Engineer: Let's start with the target, a BlaI/MecI/CopY family transcriptional regulator from bacteria, possibly just one domain of it. The binder is a 64-residue minibinder.
Target sequence: MNTKSSTHPELTETELEVMKTLWSQGESSAREAHERLAHRLGWAYTTSRTTLDRMVDKGLVERRSSHGLYLYDAAVSRPVGLAGLVQRLAGRVLEVEASRVVSLFTEGLELSAEEVAELEALIEESEP
Starting binder sequence: SRRLRKARRRYRESRRHYRALRRRIDAADEGDVSEDDYFLLRLLRDNIQRTYVYIVEEEEREAQ

Co-folded model of the target and the binder:
Amino acid sequence: MNTKSSTHPELTETELEVMKTLWSQGESSAREAHERLAHRLGWAYTTSRTTLDRMVDKGLVERRSSHGLYLYDAAVSRPVGLAGLVQRLAGRVLEVEASRVVSLFTEGLELSAEEVAELEALIEESEP
Amino acid sequence: SRRLRKARRRYRESRRHYRALRRRIDAADEGDVSEDDYFLLRLLRDNIQRTYVYIVEEEEREAQ
């Protein structure tokens, strides 16, 4: 396998949907996260559970035990989680600056003005 | 209104980007299209749809 080459988390589309669920509703049991993911994506419970646990292994999600249940929460903020994805996607359309790609997410993710500013700063720090 | 003009500009820009990306995907060899390309296409489509709805609703409000 190649060595790690990215300085930002690299969310896949699937991982983004899980993060959106956790960022929106906060710390959740696997069942609670699954209810939103099943509604949005049609996932079986085992798919939701497996994906959550893989994202814990990748450091994107934190898991803790509470009263006999595992609870999951986002390990990265919205700006941190999105920065690498925005940069990756911006390279796919020749006439699109990263700031335009940011706007595609801000309308769908309810980012605050502060979060948008942080995301834009992270993207600018990474550009040559 | 200025907000409506901004929304119309964003709508046209998103449609232009969608078409450009679609043309690139259509012209590429099968193995040269990544999942990120399809993901971006879906993001643009969703933005186009949301922006269209906003424009229609805002035009109705301004007509009252």
How does the starting design sit?

Analyst: Two binder helices cover a mostly greasy patch with charged residues around it. On helix 2, Phe39, Leu40, Leu43 and Leu44 lie against the target's Leu85, Leu89, Val93, Leu104 and Phe105. Around them, binder Asp36 pairs with target Arg88, Arg42 with target Glu13, and helix 1's Glu13 with target Arg100. Nothing here has been measured: the structures and the effects on binding are all computed.

Engineer: The first candidate has four changes: Arg10 to Gln and Arg24 to Trp on helix 1, Asp36 to Lys and Leu40 to Asp on helix 2. What do the old residues do?

Analyst: Arg10 sits near target Arg100, a like charge. Arg24 hydrogen-bonds to the backbone of target Arg92, Asp36 pairs with Arg88, and Leu40 rests on Leu89 and Val93. The candidate is predicted to destabilize the complex, so the starting design remains the current lead. The model settles on no reliable arrangement, so there are no new contacts to read. Lys36 would put a positive charge near Arg88, and Asp40 a negative one among greasy residues; either could contribute.

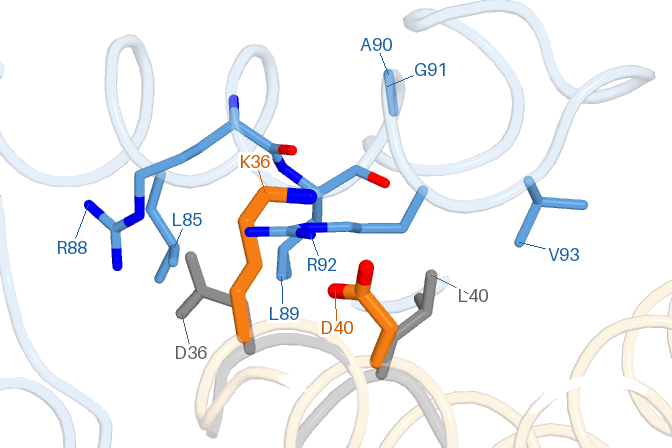
Asp36 to Lys and Leu40 to Asp, with the old side chains in gray, the new ones in orange and target residues including Arg88, Leu89 and Val93 in blue, the variant laid onto the earlier pose. Dashes in these pictures mark polar contacts in a single prediction; the text counts only contacts that most of the models share.

Engineer: Next, a single change at that greasy helix 2 position: Leu40 to Met.

Analyst: Leu40 touches target Leu89 and Val93. Swapping it for Met is predicted to stabilize the complex, and this candidate becomes the current lead. Met40 keeps both contacts and adds Leu94 and Phe105, while His17 on helix 1 now meets Leu94. The likely reason is that a longer, flexible, still greasy side chain covers more of the patch.

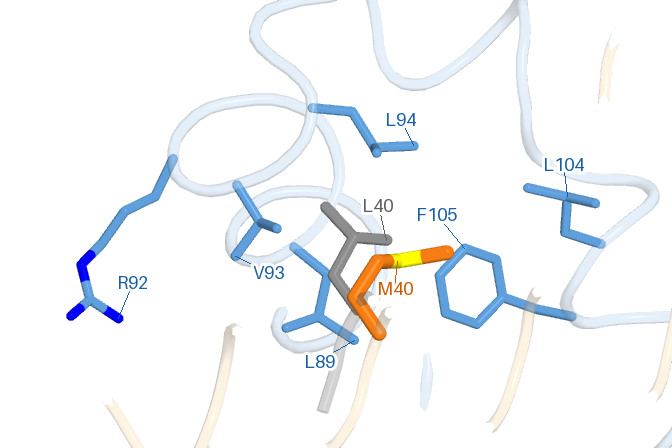
Leu40 to Met beside the target's Leu89, Val93, Leu94 and Phe105.

Engineer: Then Arg10 to Tyr, Leu21 to Arg, Phe39 to Asp and Arg50 to Leu, all together.

Analyst: In the current lead, Arg10 forms a salt bridge with target Glu107, Leu21 leans on Val93, and Arg50 grazes Glu107 and Gly108. Phe39 fills a pocket of target Glu13, Leu16, Leu85 and Leu89. The combination is predicted to destabilize the complex severely, and the lead stands. No dependable pose emerges. Two of the changes put charge where a greasy side chain sat, which probably hurts, though the four effects can't be separated.

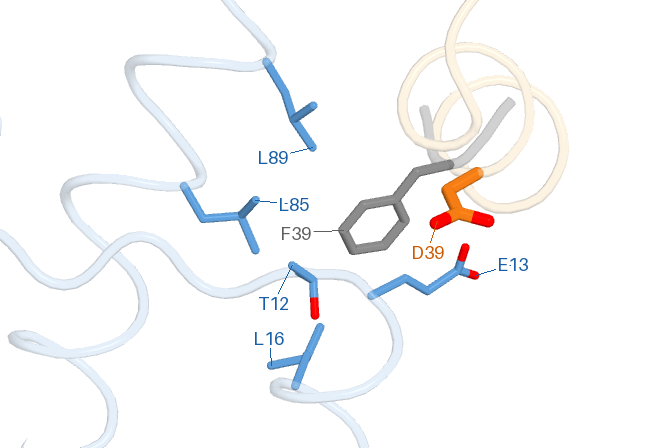
Phe39 to Asp near the target's Leu16, Leu85 and Leu89, the variant laid onto the earlier pose.

Engineer: What about milder replacements: Arg10 to Gln, His17 to Asn, Asp37 to Glu and Phe39 to Val?

Analyst: Arg10 still pairs with target Glu107, His17 touches Leu94, Asp37 only skims Val93, and Phe39 occupies the Leu16, Leu85 and Leu89 pocket. Again the complex is predicted to be strongly destabilized, and the lead is unchanged. The binding arrangement is too uncertain to interpret. Val is greasy but much smaller than Phe, so an underfilled pocket is one plausible factor among four changes.

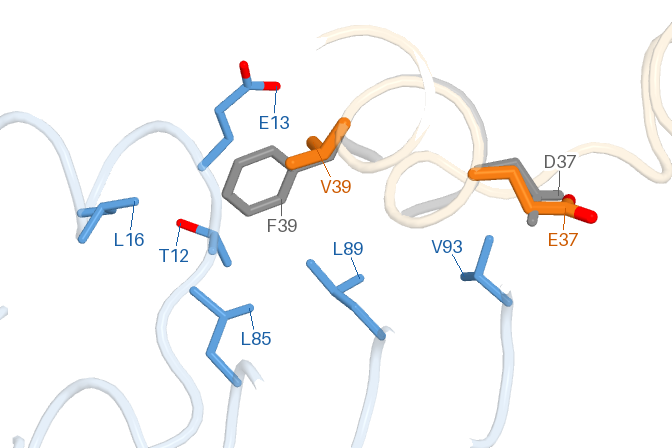
Phe39 to Val and Asp37 to Glu near the target's Leu16, Leu85, Leu89 and Val93, the variant laid onto the earlier pose.

Engineer: If size matters at 39, try something bigger: Phe39 to Trp, along with His17 to Asn.

Analyst: The old contacts are the same, Phe39 in its pocket and His17 on target Leu94. This pair is predicted to destabilize the complex, though less drastically than the last candidate, and isn't kept. Trp39 holds every Phe39 contact and adds target Thr12, but Asn17 merely brushes Val96, and Met40 loses Phe105. The weaker contacts elsewhere may outweigh what Trp gains; the two changes are not separated.

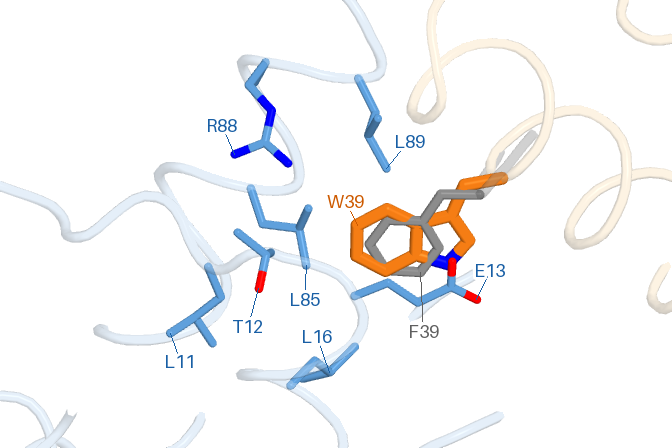
Phe39 to Trp among the target's Thr12, Glu13, Leu16, Leu85 and Leu89.

Engineer: Moving along helix 2: Leu44 to Tyr and Arg50 to Lys.

Analyst: Leu44 rests on target Leu104, and Arg50 lightly contacts Glu107 and Gly108. Together the changes are predicted to destabilize the complex by a wide margin, so the lead holds. The modelled pose is unreliable. Lys preserves the positive charge at 50, so the bulkier, more polar Tyr is the likelier problem, but that is only an inference.

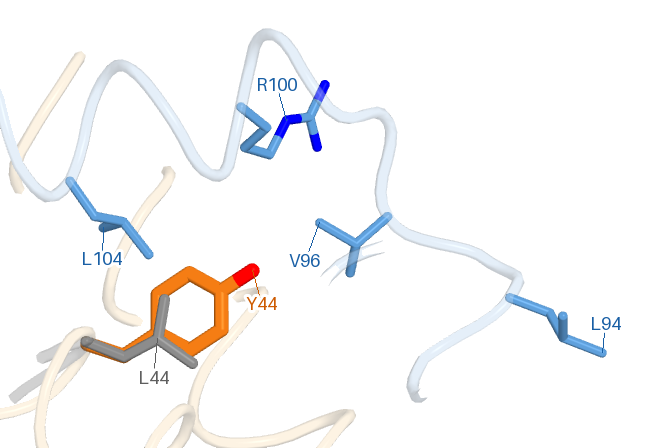
Leu44 to Tyr near the target's Leu94 and Leu104.

Engineer: Now a single change on helix 1, Glu13 to Leu.

Analyst: Glu13 forms a salt bridge with target Arg100. Removing it is predicted to destabilize the complex heavily, and the lead is retained. Leu13 finds no lasting partner on the target. Leu can't pair with Arg100, so the lost charge pairing is the simplest explanation.

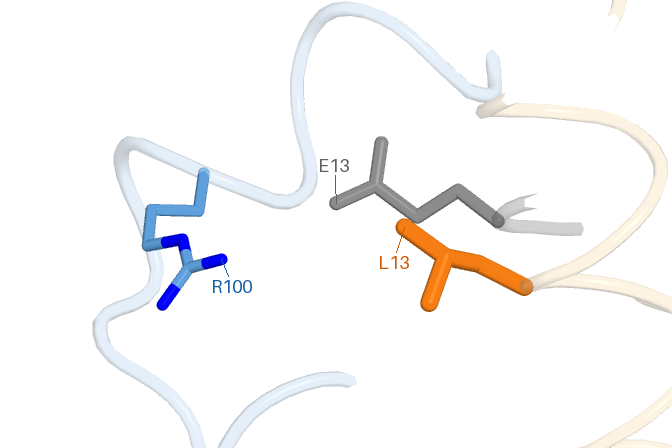
Glu13 to Leu near the target's Arg100.

Engineer: Another single change on helix 1: Arg24 to Gln.

Analyst: Arg24's side chain hydrogen-bonds to the backbone of target Val93. This too is predicted to be strongly destabilizing for the complex, and is dropped. Gln24 makes no stable contact, Asp36 and Phe39 both let go of Leu89, and Met40 lets go of Leu94. Gln is polar but uncharged and shorter, which suggests that the positive charge or the reach of Arg matters here.

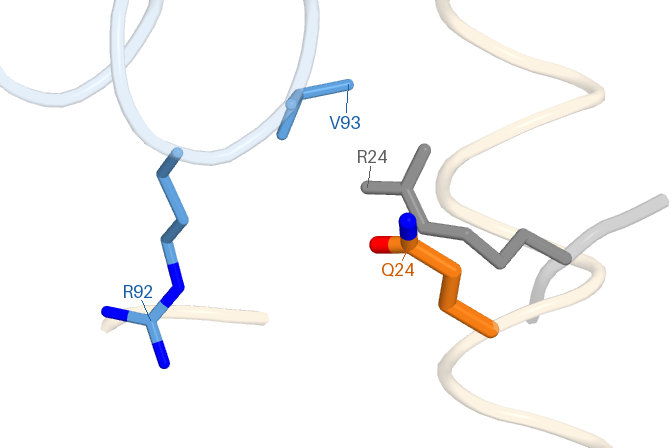
Arg24 to Gln near the target's Arg92 and Val93.

Engineer: Does Met40 still earn its place? This candidate has Met40 back to Leu, plus Thr51 to Leu near the end of helix 2.

Analyst: Met40 covers target Leu89, Val93, Leu94 and Phe105; Thr51 touches nothing steadily. The pair is predicted to destabilize the complex greatly, so Met40 stays. Leu40 retains only Leu89 and Val93, and Leu51 finds no contact. Arg50 gains a salt bridge with Glu107, but Arg10 loses its own, and Arg24 loses its hydrogen bond. Reduced greasy coverage at 40 fits the result, without proving that Thr51 to Leu is harmless.

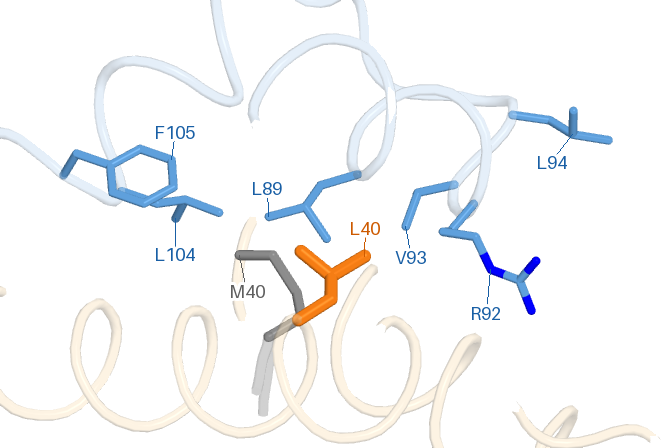
Met40 to Leu beside the target's Leu89, Val93, Leu94 and Phe105.

Engineer: Four changes next: Ser14 to Asn and His17 to Tyr on helix 1, Asp37 to Ser and Thr51 to Leu on helix 2.

Analyst: His17 touches target Leu94; Ser14 and Asp37 only skim Leu104 and Val93, and Thr51 has no steady contact. The set is predicted to stabilize the complex by a large margin, and all four changes enter the current lead. Tyr17 reaches Leu94, Val101 and Leu104, and Leu51 now rests against Glu107. Arg24 gains a salt bridge with Glu95, and Glu13 now lies against Leu104. The larger aromatic ring at 17 probably helps by covering more greasy surface, but nothing isolates its share.

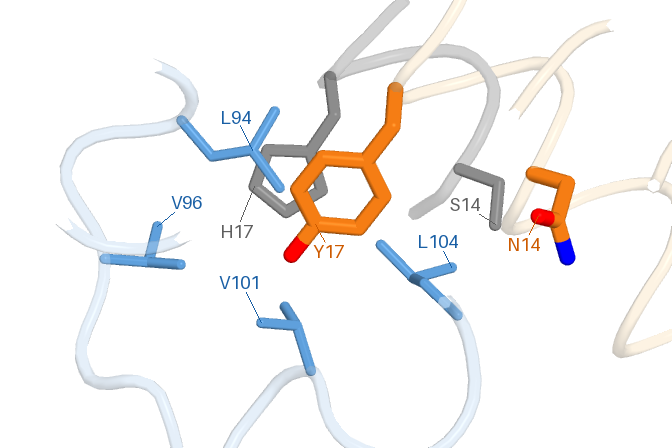
His17 to Tyr and Ser14 to Asn near the target's Leu94, Val101 and Leu104.

Engineer: From that lead: Arg10 to Leu, Arg22 to Lys, Ser37 to Ala and Leu43 to Val.

Analyst: Arg10 pairs with target Glu107, Leu43 sits on Phe105, Ser37 grazes Val93, and Arg22 touches nothing steadily. The candidate is predicted to destabilize the complex, and the lead stays put. Leu10 has only slight contact with Ser103 and Glu107, Val43 slips to a faint touch on Leu104, and Arg24 loses its Glu95 salt bridge. Lost charge at 10 and lost bulk at 43 are both reasonable suspects.

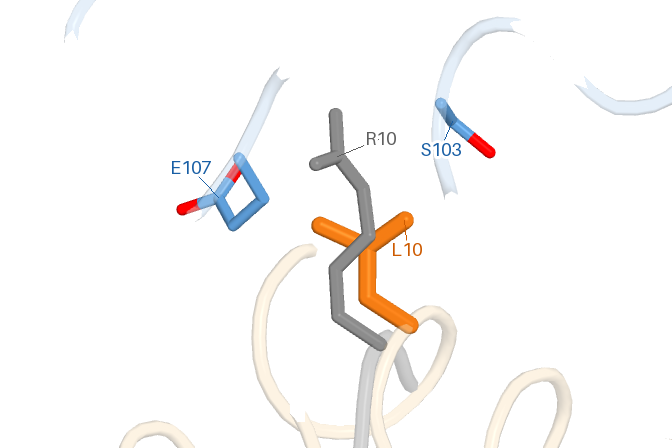
Arg10 to Leu near the target's Ser103 and Glu107.

Engineer: And Arg24 to Leu with Asp36 to Gln?

Analyst: Arg24 bonds to the backbone of target Val93 and pairs with Glu95; Asp36 pairs with Arg88 and lies along Leu89. Losing both is predicted to destabilize the complex profoundly, so neither is adopted. No trustworthy pose results. Each replacement removes a charge that had an opposite partner on the target, a likely shared cause.

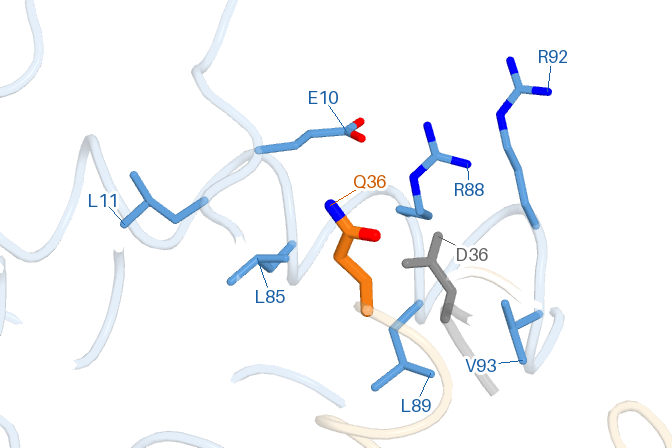
Asp36 to Gln near the target's Arg88 and Leu89.

Engineer: Keep the charge, then: Arg24 to Lys alone.

Analyst: Arg24 has those same two contacts, with target Val93's backbone and Glu95. Here the complex is predicted to be about as stable as before, and the lead keeps Arg24. Lys24 reproduces both contacts, consistent with a need for positive charge rather than for Arg specifically.

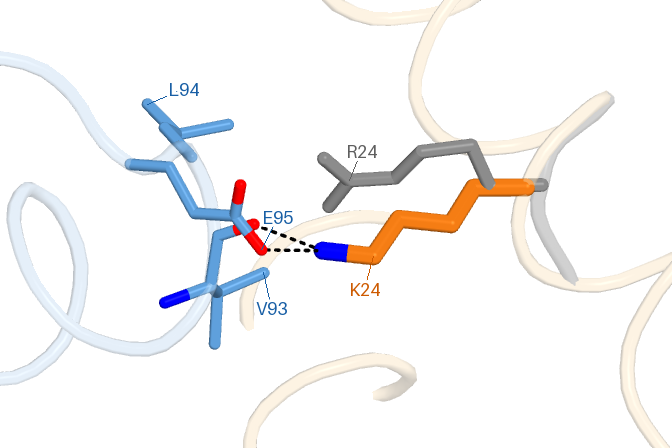
Arg24 to Lys near the target's Val93 and Glu95.

Engineer: A broader set now: Arg24 to Tyr, Ser37 to Val, Phe39 to Leu and Leu44 to Tyr.

Analyst: Arg24 holds target Val93 and Glu95, Ser37 skims Val93, Phe39 fills the pocket that includes Thr12, Leu16, Leu85 and Leu89, and Leu44 meets Leu104. This is predicted to destabilize the complex very strongly, leaving the lead intact. The model can't place the binder with confidence. Losing the charge at 24 and the aromatic ring at 39 may both count, but the set gives no way to divide the blame.

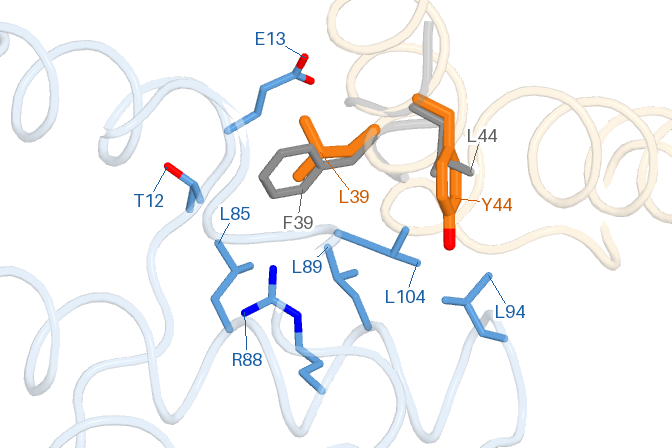
Phe39 to Leu and Leu44 to Tyr near the target's Leu85, Leu89 and Leu104, the variant laid onto the earlier pose.

Engineer: Glu13 to Leu again, alone, but in the new lead?

Analyst: The setting differs: Glu13 now lies against target Leu104 instead of pairing with Arg100. This time the change is predicted to be neutral for the complex, and it isn't carried forward. Leu13 makes the same Leu104 contact. With no salt bridge to lose, the swap probably costs little.

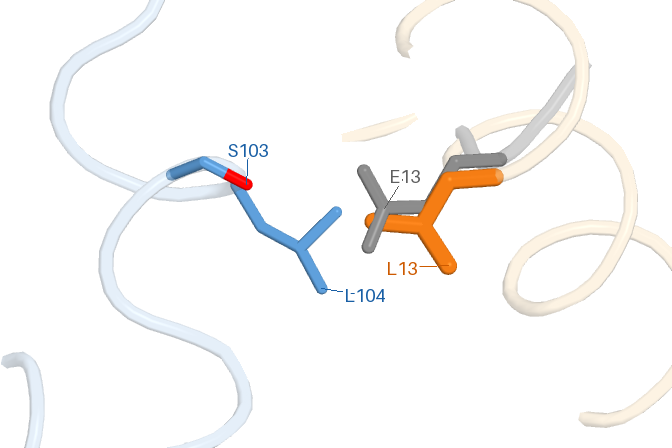
Glu13 to Leu near the target's Ser103 and Leu104.

Engineer: Next, Lys6 to Arg, Tyr17 to Phe, Arg45 to Ala and Tyr52 to Ser.

Analyst: Only Tyr17 has steady target contacts, with Leu94, Val101 and Leu104. The complex is predicted to hold at roughly the same stability, and the lead doesn't move. Phe17 keeps all three contacts, which suggests that the aromatic ring matters more than Tyr's hydroxyl.

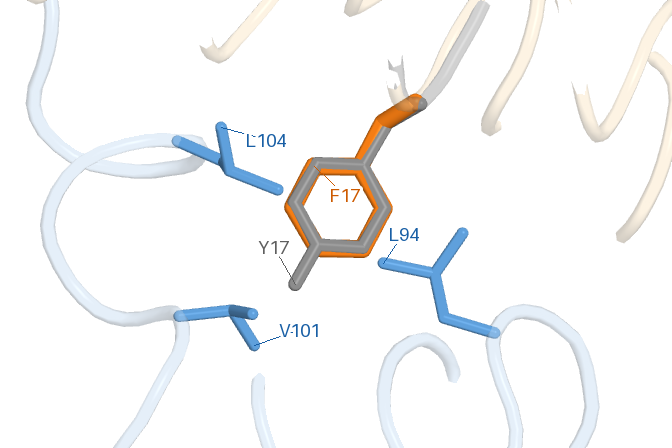
Tyr17 to Phe near the target's Leu94, Val101 and Leu104.

Engineer: Do the two neutral helix 1 changes add up? Glu13 to Leu with Arg24 to Lys.

Analyst: Glu13 touches target Leu104; Arg24 holds Val93's backbone and Glu95. Combined, they are predicted to make no real difference to the complex, so the lead remains. Leu13 keeps Leu104, while Lys24 keeps Glu95 but not the backbone bond. Met40 gains Leu104, perhaps offsetting that loss.

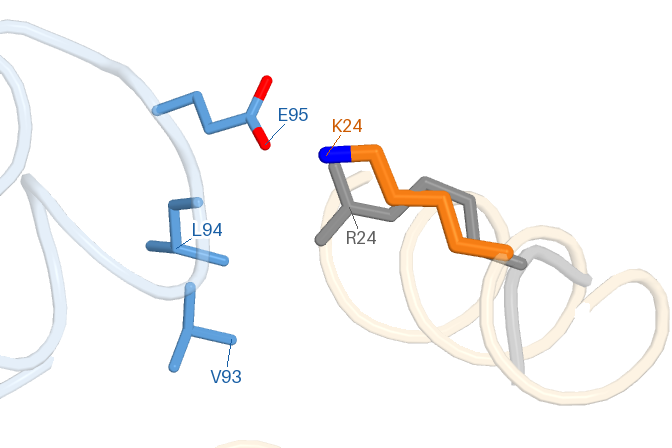
Arg24 to Lys near the target's Val93 and Glu95, in the candidate that also carries Glu13 to Leu.

Engineer: Now Glu13 to Leu with Tyr54 to Glu, toward the end of helix 2.

Analyst: Glu13 rests on target Leu104, and Tyr54 has no steady target contact. The pair is predicted to stabilize the complex, and both changes join the current lead. Leu13 keeps Leu104, and Glu54 still touches nothing. Since Glu13 to Leu alone is neutral in this setting, the gain seems to need Tyr54 to Glu, but the contacts don't show why.

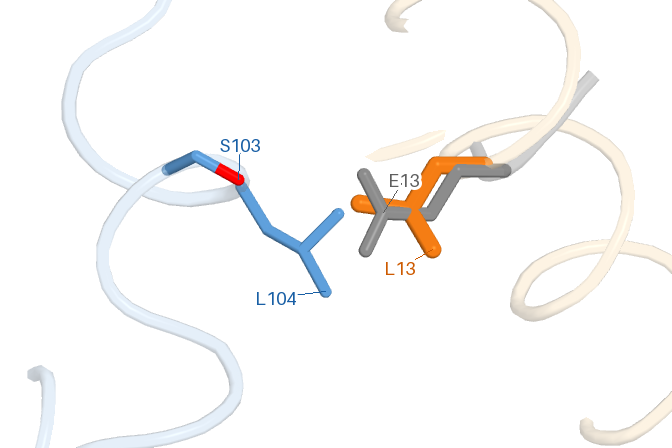
Glu13 to Leu near the target's Ser103 and Leu104, in the candidate that also carries Tyr54 to Glu.

Engineer: So where does the design end up?

Analyst: That last candidate is the best overall, predicted to form a far more stable complex than the starting design. It carries Glu13 to Leu, Ser14 to Asn, His17 to Tyr, Asp37 to Ser, Leu40 to Met, Thr51 to Leu and Tyr54 to Glu.
Final binder sequence: SRRLRKARRRYRLNRRYYRALRRRIDAADEGDVSEDSYFMLRLLRDNIQRLYVEIVEEEEREAQ

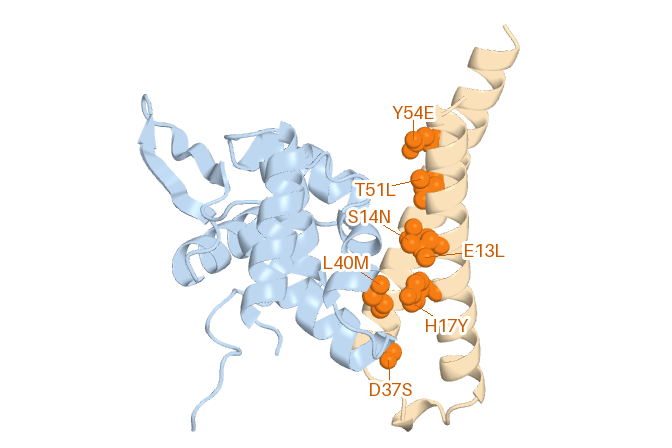
The whole final complex, with the target in pale blue, the binder in pale orange and the side chains that differ from the start as orange spheres.

Engineer: What does this target want from a binder?

Analyst: The predictions favor a greasy core framed by matched charges. At 40, they favor Met, which reaches target Leu89, Val93, Leu94 and Phe105. At 39, keep Phe: Asp, Val, Leu and Trp all appear in losing candidates, though never alone. At 17, an aromatic ring suits Leu94, Val101 and Leu104, and Tyr and Phe look interchangeable. Leu at 21, 43 and 44 is the safer choice, since its replacements occur only in losing combinations.

For charge, position 24 wants a positive side chain near Glu95 and Val93's backbone; Lys serves about as well as Arg, while Gln alone is costly. Asp36 opposite Arg88 and Arg10 opposite Glu107 look worth keeping, though neither is tested alone. Position 13 depends on its surroundings: Glu matters when it pairs with Arg100, but Leu is tolerated once the contact is with Leu104.

What to avoid is charge inside the greasy patch, like charges facing Arg88, and small side chains in the pocket Phe39 fills. And some gains, like the one that comes with Tyr54 to Glu, have no explanation in the contacts.